# Designing a nanobody against a Pseudomonas acyl carrier protein

The target is an acyl carrier protein from Pseudomonas, or possibly one domain of it. The binder is a 117-residue nanobody that meets it through the loops CDR1, CDR2 and CDR3.

Target sequence: MNNLESRLRDELAALLCIEPTQLSITAKFDELGVDSLIGLRFSRKVHDLTNIEIDIESVFDYPTLAQLAAFLNTLLNDSDLSAPIAEGTR

Starting nanobody: QVQLVESGGGLVQSGDSLRLSCTASGRTSGINIMGWYRQAPGKRRELVADIAVGGSINYADSVKGRFTISRDNTKDTVYLQMNSLKPEDTAVYYCNANNWVNDEDYWGKGTQVTVSS

Here is the predicted structure of the unmutated complex.
């Protein structure tokens, strides 16, 4: 229920004004009706969930929810393996 | 791997406030979201509030404006400030945490909140 893909589906479904169960995680964003405005709002939701800033071109490289969530999880794994406290005064 | 310990439950009267806390220990560096669920007798467990690593907060409609979730800057503790409590808030409140990378879900043992009229 709380996994990243599920949460992103909920957020995108809300932006598209549809029920999450109507949103295919394997359909491409343009097939779902994601235009550039919805895409920018979705990228903001992604940042608010993960603290990861994605550029708009990531929608082209990872054009489905399943692909984008998998990519984001690789980034979370990389940032999460580091020490929890900053390494000095940087 | 992760243990969650809740505190702060109790018996209060309608209109009172309570503050719940939940502290995570163990391998906590992978926790991406923490929050509370509650379960009243005869009902399904439902989300109350959660807070994600990026700062996004979600509340159940039934608690919006009355409950506030927050996170300690030292990272391993979340709080639920429950104001204007009602009898229908009576439930066992469970702390929950999830690691999104490996899809691991962790649950506390729960703390009872009872609101009398």
């Amino acid at each position: 229920m709380n996994n990243l893909e599920s949460r992103l589906r909920d957020e995108l479904a809300a932006l598209l004004c549809i029920e999450p169960t109507q949103l295919s995680i394997t359909a491409k964003f343009d097939e779902l009706g994601v235009d550039s405005l919805i895409g920018l709002r979705f990228s903001r939701k992604v940042h608010d969930l993960t603290n990861i800033e994605i550029d708009i071109e990531s929608v082209f490289d990872y054009p489905t929810l399943a692909q984008l969530a998998a990519f984001l999880n690789t980034l979370l794994n990389d940032s999460d393996l580091s020490a929890p406290i900053a390494e000095g005064t940087r | 791997q992760v243990q969650l310990v809740e505190s702060g439950g109790g018996l209060v009267q309608s209109g009172d406030s309570l503050r719940l806390s939940c502290t995570a220990s163990g391998r906590t560096s992978g926790i991406n979201i923490m929050g509370w669920y509650r379960q009243a007798p005869g009902k399904r467990r439902e989300l109350v509030a959660d807070i994600a690593v990026g700062g996004s907060i979600n509340y159940a409609d039934s608690v919006k404006g009355r409950f506030t979730i927050s996170r300690d800057n030292t990272k391993d503790t979340v709080y639920l400030q429950m104001n204007s409590l009602k009898p229908e808030d009576t439930a066992v409140y469970y702390c929950n945490a999830n690691n999104w990378v490996n899809d691991e879900d962790y649950w506390g043992k729960g703390t009872q909140v009872t609101v009398s009229s």

The site is mostly helical. It takes in the target's N-terminal stretch from Asn2 to Glu11, the segment from Lys45 to Asn51, and Asn73, Leu76 and Asn77. Residues are numbered sequentially along each chain, without an antibody numbering scheme.

Every structure and outcome here is a computed prediction, untested by experiment. Each round edits the baseline, the best nanobody so far, and is judged against it.

## Round 1: Trp100→Phe

Problem: What does Trp100→Phe in CDR3 do to binding?

Solution: It is predicted to impair binding, so the baseline stays. The binder's Trp100 rests against the target's Asn3, Leu4 and Leu49 and hydrogen-bonds to the backbone of Asn2. Phenylalanine is smaller and has no ring NH to donate. The variant cannot be placed reliably on the target, so blaming the lost bulk or bond remains an inference.

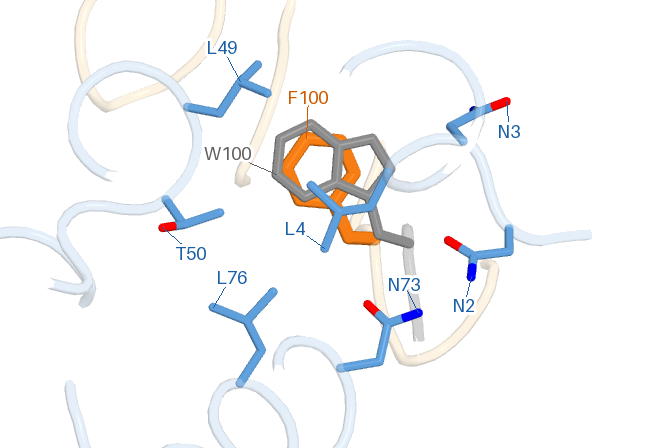
Trp100→Phe near Asn2, Leu4 and Leu49, with the old side chain gray, the new one orange and target residues blue. Each close-up shows one of several predicted models, with close polar atoms joined by dashes; the discussion ignores those that don't recur across predictions.

## Round 2: Ser56→Leu

Problem: Does Ser56→Leu in CDR2 impair binding?

Solution: No, predicted binding improves, and this becomes the baseline. Serine lies against the target's Asp48 and Leu49, with a backbone hydrogen bond to Asp48. Leucine keeps these and also reaches the target's Glu11. Even charged residues have nonpolar stems, and covering more of that surface probably outweighs the contact lost between the binder's Ile33 and the target's Asn2.

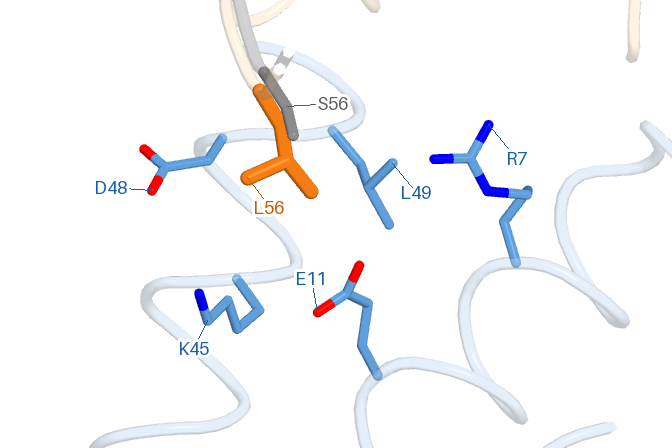
Ser56→Leu with the target's Glu11, Lys45, Asp48 and Leu49.

## Round 3: Asn99→Arg

Problem: What is the expected affinity change for Asn99→Arg in CDR3?

Solution: A decrease, so the edit is dropped. Neither side chain has a lasting contact with the target. The binder's Gly54 loses its backbone hydrogen bond to the target's Leu49, which suggests an indirect effect, but the local contacts offer no explanation.

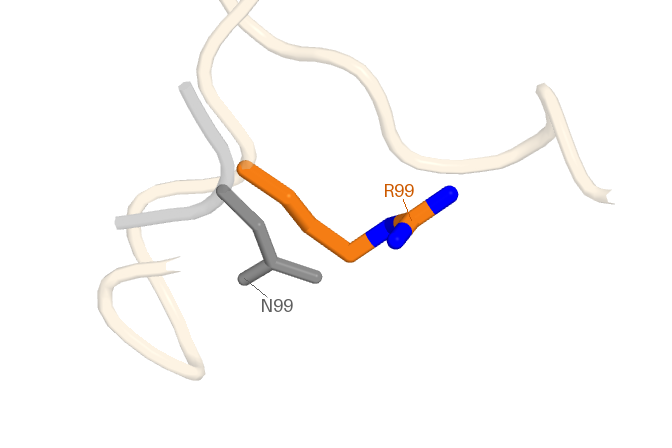
Asn99→Arg, with no target residue near enough to draw.

## Round 4: Ile33→Leu/Asn58→Lys

Problem: How does Ile33→Leu/Asn58→Lys, in CDR1 and CDR2, stack up against the baseline?

Solution: Ahead of it in predicted binding, and both edits are kept. The binder's Ile33 and Asn58 only graze the target's Arg7, and Leu33 stays peripheral, brushing Asn2 and Arg7. Lys58 lies along Arg7 and forms a salt bridge with the target's Asp10, while the binder's Leu56 gains contact with the target's Lys45. The salt bridge plausibly offsets having like charges so close, but neither edit is tested alone, so the credit belongs to the pair.

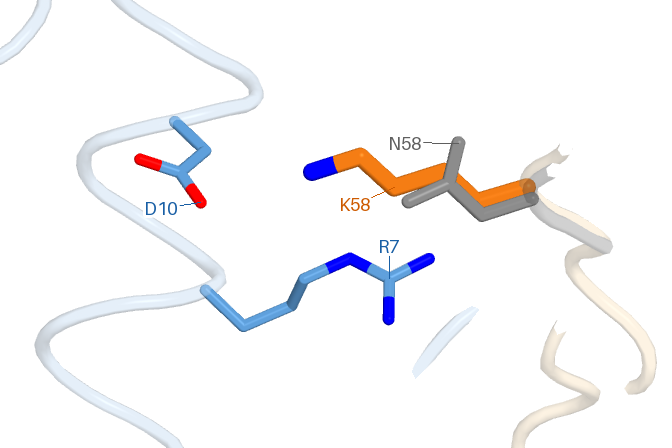
Asn58→Lys with the target's Arg7 and Asp10.

## Round 5: Lys58→Tyr/Trp100→Phe

Problem: Is Lys58→Tyr/Trp100→Phe an upgrade?

Solution: No, it is a large predicted downgrade and is discarded. Uncharged Tyr58 gives up the salt bridge to the target's Asp10 and finds no stable partner. Phe100 still meets the target's Leu4, Leu49 and Leu76, and touches Asn2, but loses the hydrogen bond there and the contact with Asn3. The binder's Gly54 also switches its backbone bond from the target's Leu49 to Asp48. Both edits may contribute.

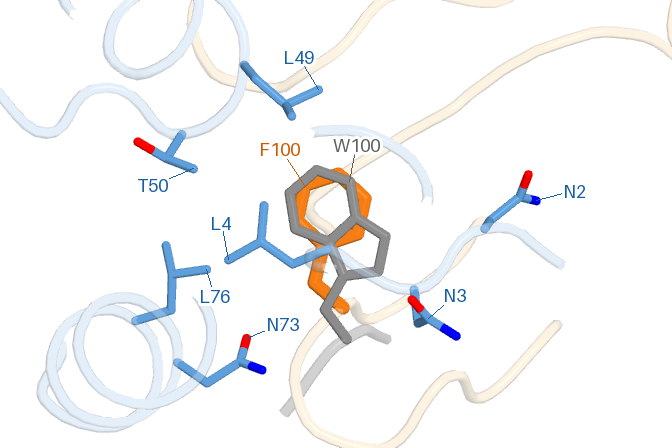
Trp100→Phe with the target's Asn2, Asn3, Leu4, Leu49 and Leu76.

## Round 6: Asn98→Gln

Problem: What does Asn98→Gln in CDR3 do to binding?

Solution: It is predicted to enhance binding and joins the baseline. The amide, now one carbon farther out, trades contact with the target's Asn2 for Asn3. The binder's Asp103 takes up contact with Asn2 and hydrogen-bonds to the backbone of Asn3. The binder's Trp100 loses its bond to Asn2 but reaches the target's Thr50. The gain probably comes from CDR3 settling better as a whole.

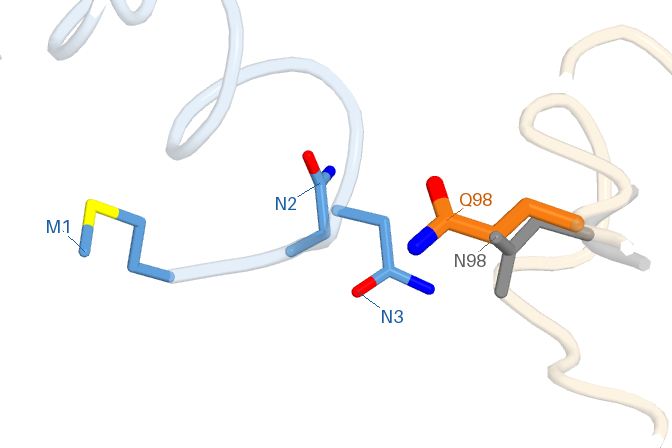
Asn98→Gln with the target's Met1, Asn2 and Asn3.

## Round 7: Gly55→Ile

Problem: Does Gly55→Ile in CDR2 impair binding?

Solution: Yes, predicted binding is impaired, and glycine stays. Both residues make the same backbone hydrogen bond to the target's Asp48, so the contacts do not account for the loss. Glycine tolerates backbone angles that branched isoleucine resists, and this turn may need them.

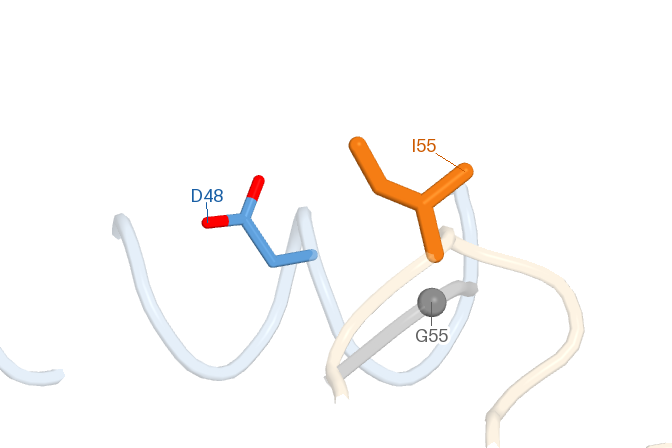
Gly55→Ile beside the target's Asp48.

## Round 8: Leu56→Pro

Problem: What is the expected affinity change for Leu56→Pro?

Solution: A large decrease, leaving the baseline in place. Proline still touches the target's Asp48 and Leu49, but no longer reaches Glu11 or Lys45, and the backbone bond to Asp48 disappears. The binder's Gly54 and Gly55 lose their backbone bonds too, and its Val53 leaves the target's Thr50. Proline has no backbone NH and a rigid ring, which likely disrupts the whole CDR2 turn.

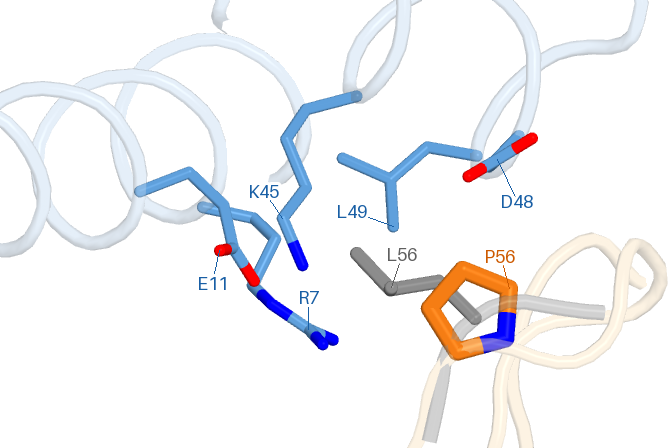
Leu56→Pro with the target's Glu11, Lys45, Asp48 and Leu49.

## Round 9: Gln98→Leu/Asn99→Arg

Problem: How does Gln98→Leu/Asn99→Arg compare with the baseline?

Solution: Far behind it in predicted binding, so neither edit is kept. Leu98 touches the target's Asn3 as glutamine does, and position 99 still has no firm partner. The binder's Asp105 loses its hydrogen bond to Asn3, and its Gly54 bonds to the target's Asp48 instead of Leu49. Leucine may suit this polar corner poorly, but Arg99 is unfavorable alone in round 3, so the blame cannot be divided.

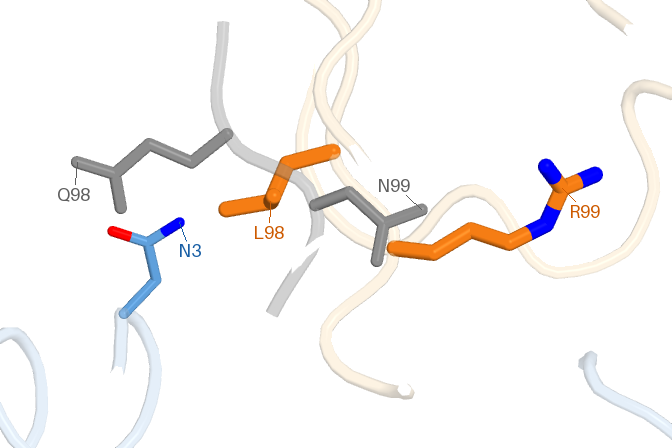
Gln98→Leu/Asn99→Arg with the target's Asn3.

## Round 10: Asp50→Gly/Gly54→Val

Problem: Is Asp50→Gly/Gly54→Val in CDR2 an upgrade?

Solution: No, the prediction is a steep downgrade, and the baseline holds. The binder's Asp50 forms a salt bridge with the target's Arg7, and its Gly54 bonds to the backbone of the target's Leu49. One edit removes the charge, and the other puts a branched side chain into a close approach between backbones. Either could be costly, but the variant has no trustworthy modelled position to inspect.

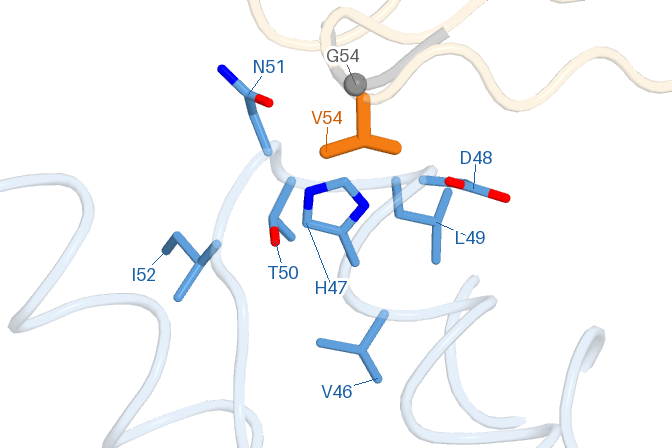
Gly54→Val, with the variant laid onto the earlier design's pose, beside the target's Asp48, Leu49 and Thr50.

## Round 11: Leu33→Phe/Ala52→Phe

Problem: What does Leu33→Phe/Ala52→Phe do to binding?

Solution: It is predicted to impair binding severely and is set aside. In the baseline, the binder's Leu33 skims the target's Arg7 and its Ala52 sits against the target's Leu49. Both new rings press on Arg7, Phe52 keeps Leu49, and the nanobody moves. Its Lys58 leaves Arg7 and gains a salt bridge to the target's Glu11, its Gln98 hydrogen-bonds to Asn3 and Arg7, and its Leu56 loses the target's Lys45. The added bulk seems to force a poorer fit despite the new bonds.

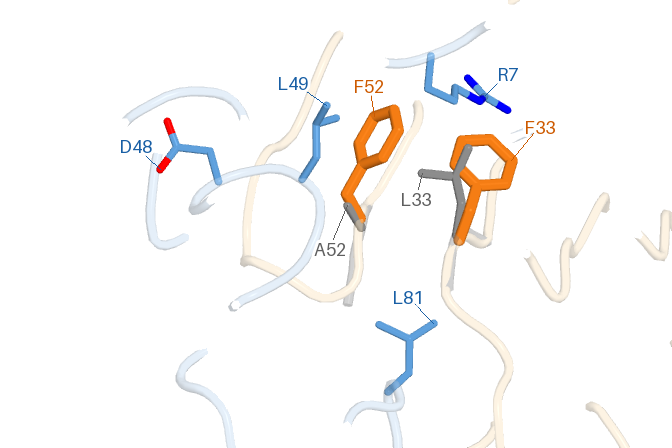
Leu33→Phe/Ala52→Phe, with the old binder laid onto the new pose, near the target's Arg7, Asp48 and Leu49.

## Round 12: Leu56→Ser/Trp100→Phe

Problem: Does Leu56→Ser/Trp100→Phe impair binding?

Solution: Yes, heavily in the prediction, so the baseline is unchanged. Ser56 holds on to the target's Asp48 but loses Glu11, Lys45 and Leu49. Phe100 keeps tryptophan's contacts except the target's Thr50, and the binder's Gly54 loses its bond to Leu49. Rounds 1 and 2 favor the larger residue at each position, so both edits probably cost something.

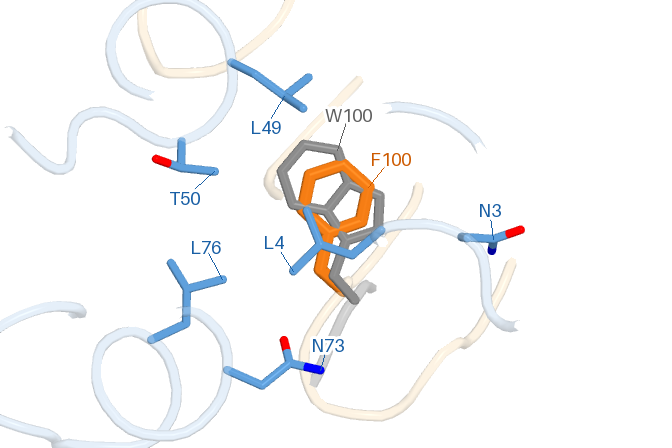
Trp100→Phe with the target's Asn3, Leu4, Leu49, Thr50 and Leu76.

## Round 13: Glu104→Leu

Problem: What is the expected affinity change for Glu104→Leu in CDR3?

Solution: None to speak of, and glutamate stays. Either side chain only brushes the target's Asn3. Swapping a charge for a hydrophobic group presumably matters little this far toward the rim.

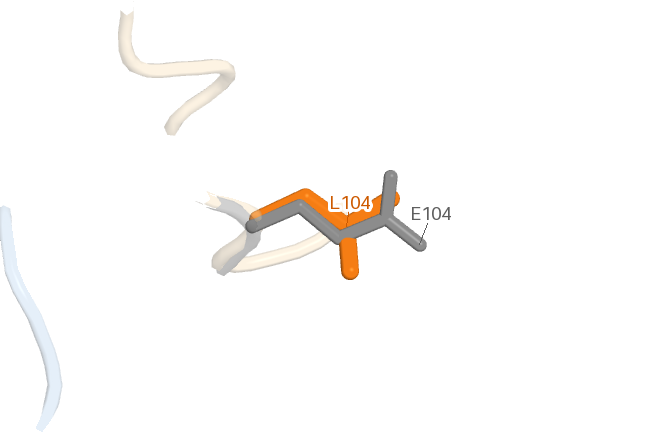
Glu104→Leu, with no target residue close enough to show.

## Round 14: Trp100→Leu

Problem: How does Trp100→Leu stack up against the baseline?

Solution: Far behind it in modelled binding, so tryptophan remains. Leucine covers the target's Asn3, Leu4 and Leu49 but falls short of Thr50 and Leu76. Elsewhere, the binder's Gln98 loses the target's Asn3, its Leu56 loses Lys45, and its Gly54 shifts its bond from Leu49 to Asp48. Taken with the phenylalanine variants, this suggests that the patch needs tryptophan's breadth as well as its hydrophobicity.

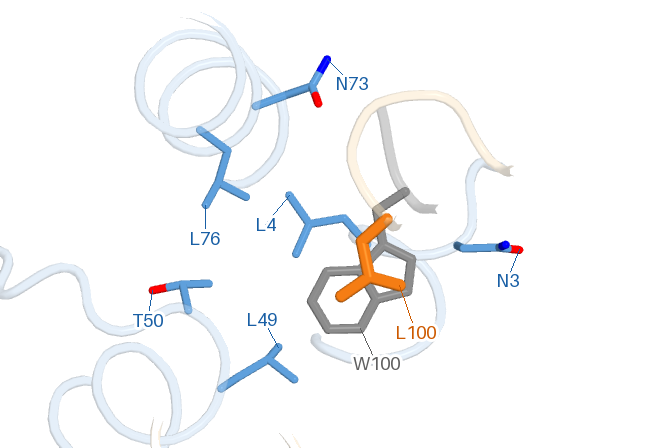
Trp100→Leu with the target's Leu4, Leu49, Thr50 and Leu76.

## Round 15: Ala52→Tyr

Problem: Is Ala52→Tyr an upgrade?

Solution: No, it is a large predicted downgrade and is not kept. Tyrosine retains alanine's contact with the target's Leu49, then leans on Arg7 and hydrogen-bonds to it. Yet the nanobody is displaced much as in round 11: its Lys58 leaves Arg7 and pairs with the target's Glu11, and its Leu56 loses Lys45. A ring at position 52 alone therefore appears too bulky for the baseline's fit.

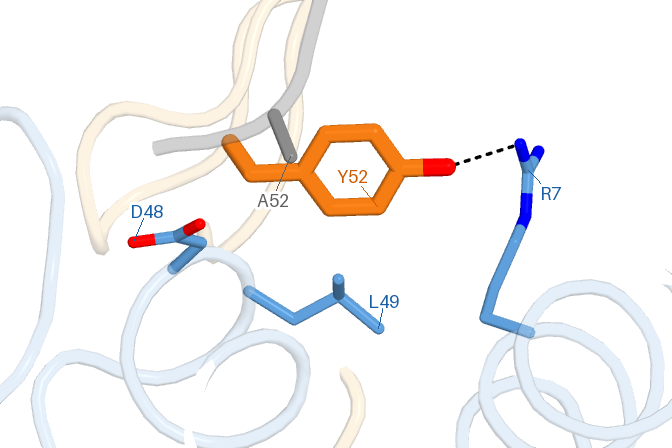
Ala52→Tyr with the target's Arg7, Asp48 and Leu49.

## Round 16: Asn32→Tyr

Problem: What does Asn32→Tyr in CDR1 do to binding?

Solution: It leaves predicted binding about unchanged, so asparagine stays. Asparagine grazes the target's Leu49 and Leu76, whereas tyrosine sits firmly against Thr50 and Leu76. The nanobody repositions, however: its Trp100 loses the target's Asn3, its Val101 loses Asn77, and its Gly54 bonds to Asp48 instead of Leu49. Gains and losses seem to cancel.

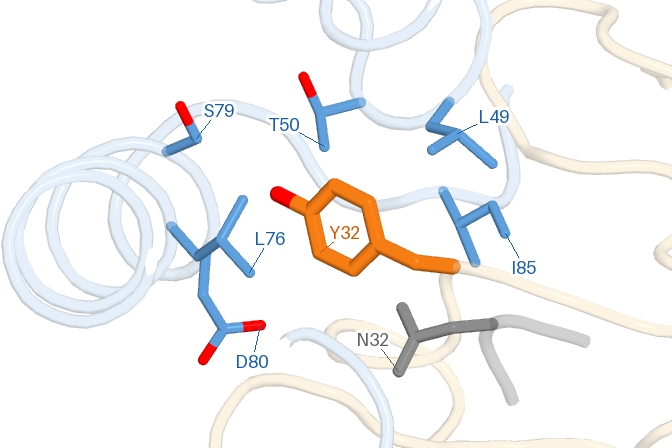
Asn32→Tyr with the target's Leu49, Thr50 and Leu76.

## The resulting design

The best design is the baseline from round 6, carrying Ile33→Leu/Ser56→Leu/Asn58→Lys/Asn98→Gln. It is predicted to bind far better than the starting nanobody, with a confidently modelled interface.

Final nanobody: QVQLVESGGGLVQSGDSLRLSCTASGRTSGINLMGWYRQAPGKRRELVADIAVGGLIKYADSVKGRFTISRDNTKDTVYLQMNSLKPEDTAVYYCNAQNWVNDEDYWGKGTQVTVSS

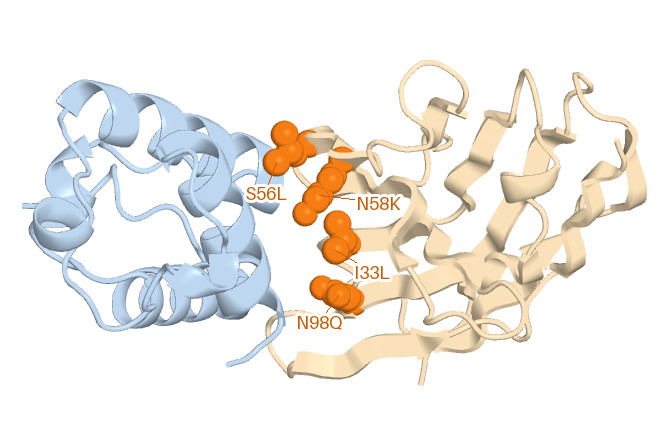
The final complex, with the target pale blue, the binder pale orange and side chains that differ from the start as orange spheres.

## What this target wants

The predictions favor a binder that surrounds the target's Leu49 from both CDR2 and CDR3. In CDR2, that means a small Ala52, Val53 against the target's Thr50, and glycines at 54 and 55 bonding to the target's backbone. Leucine at 56 extends both the backbone pairing and the nonpolar cover. The binder's Asp50 and Lys58 complement the target's Arg7 and Asp10, though neither is tested in isolation.

In CDR3, the predictions favor tryptophan at 100 to span the target's Leu4, Leu49, Thr50 and Leu76, with Val101 alongside. The target's polar N-terminus is met by the binder's Gln98, Asp103 and Asp105. Binder positions 32 and 104 tolerate the edits tried, without gain.

The predictions disfavor rings at binder position 52, branched residues in the glycine turn, proline at 56, arginine at 99 and smaller residues at 100. Above all, they warn against adding contacts that push the nanobody out of its existing fit.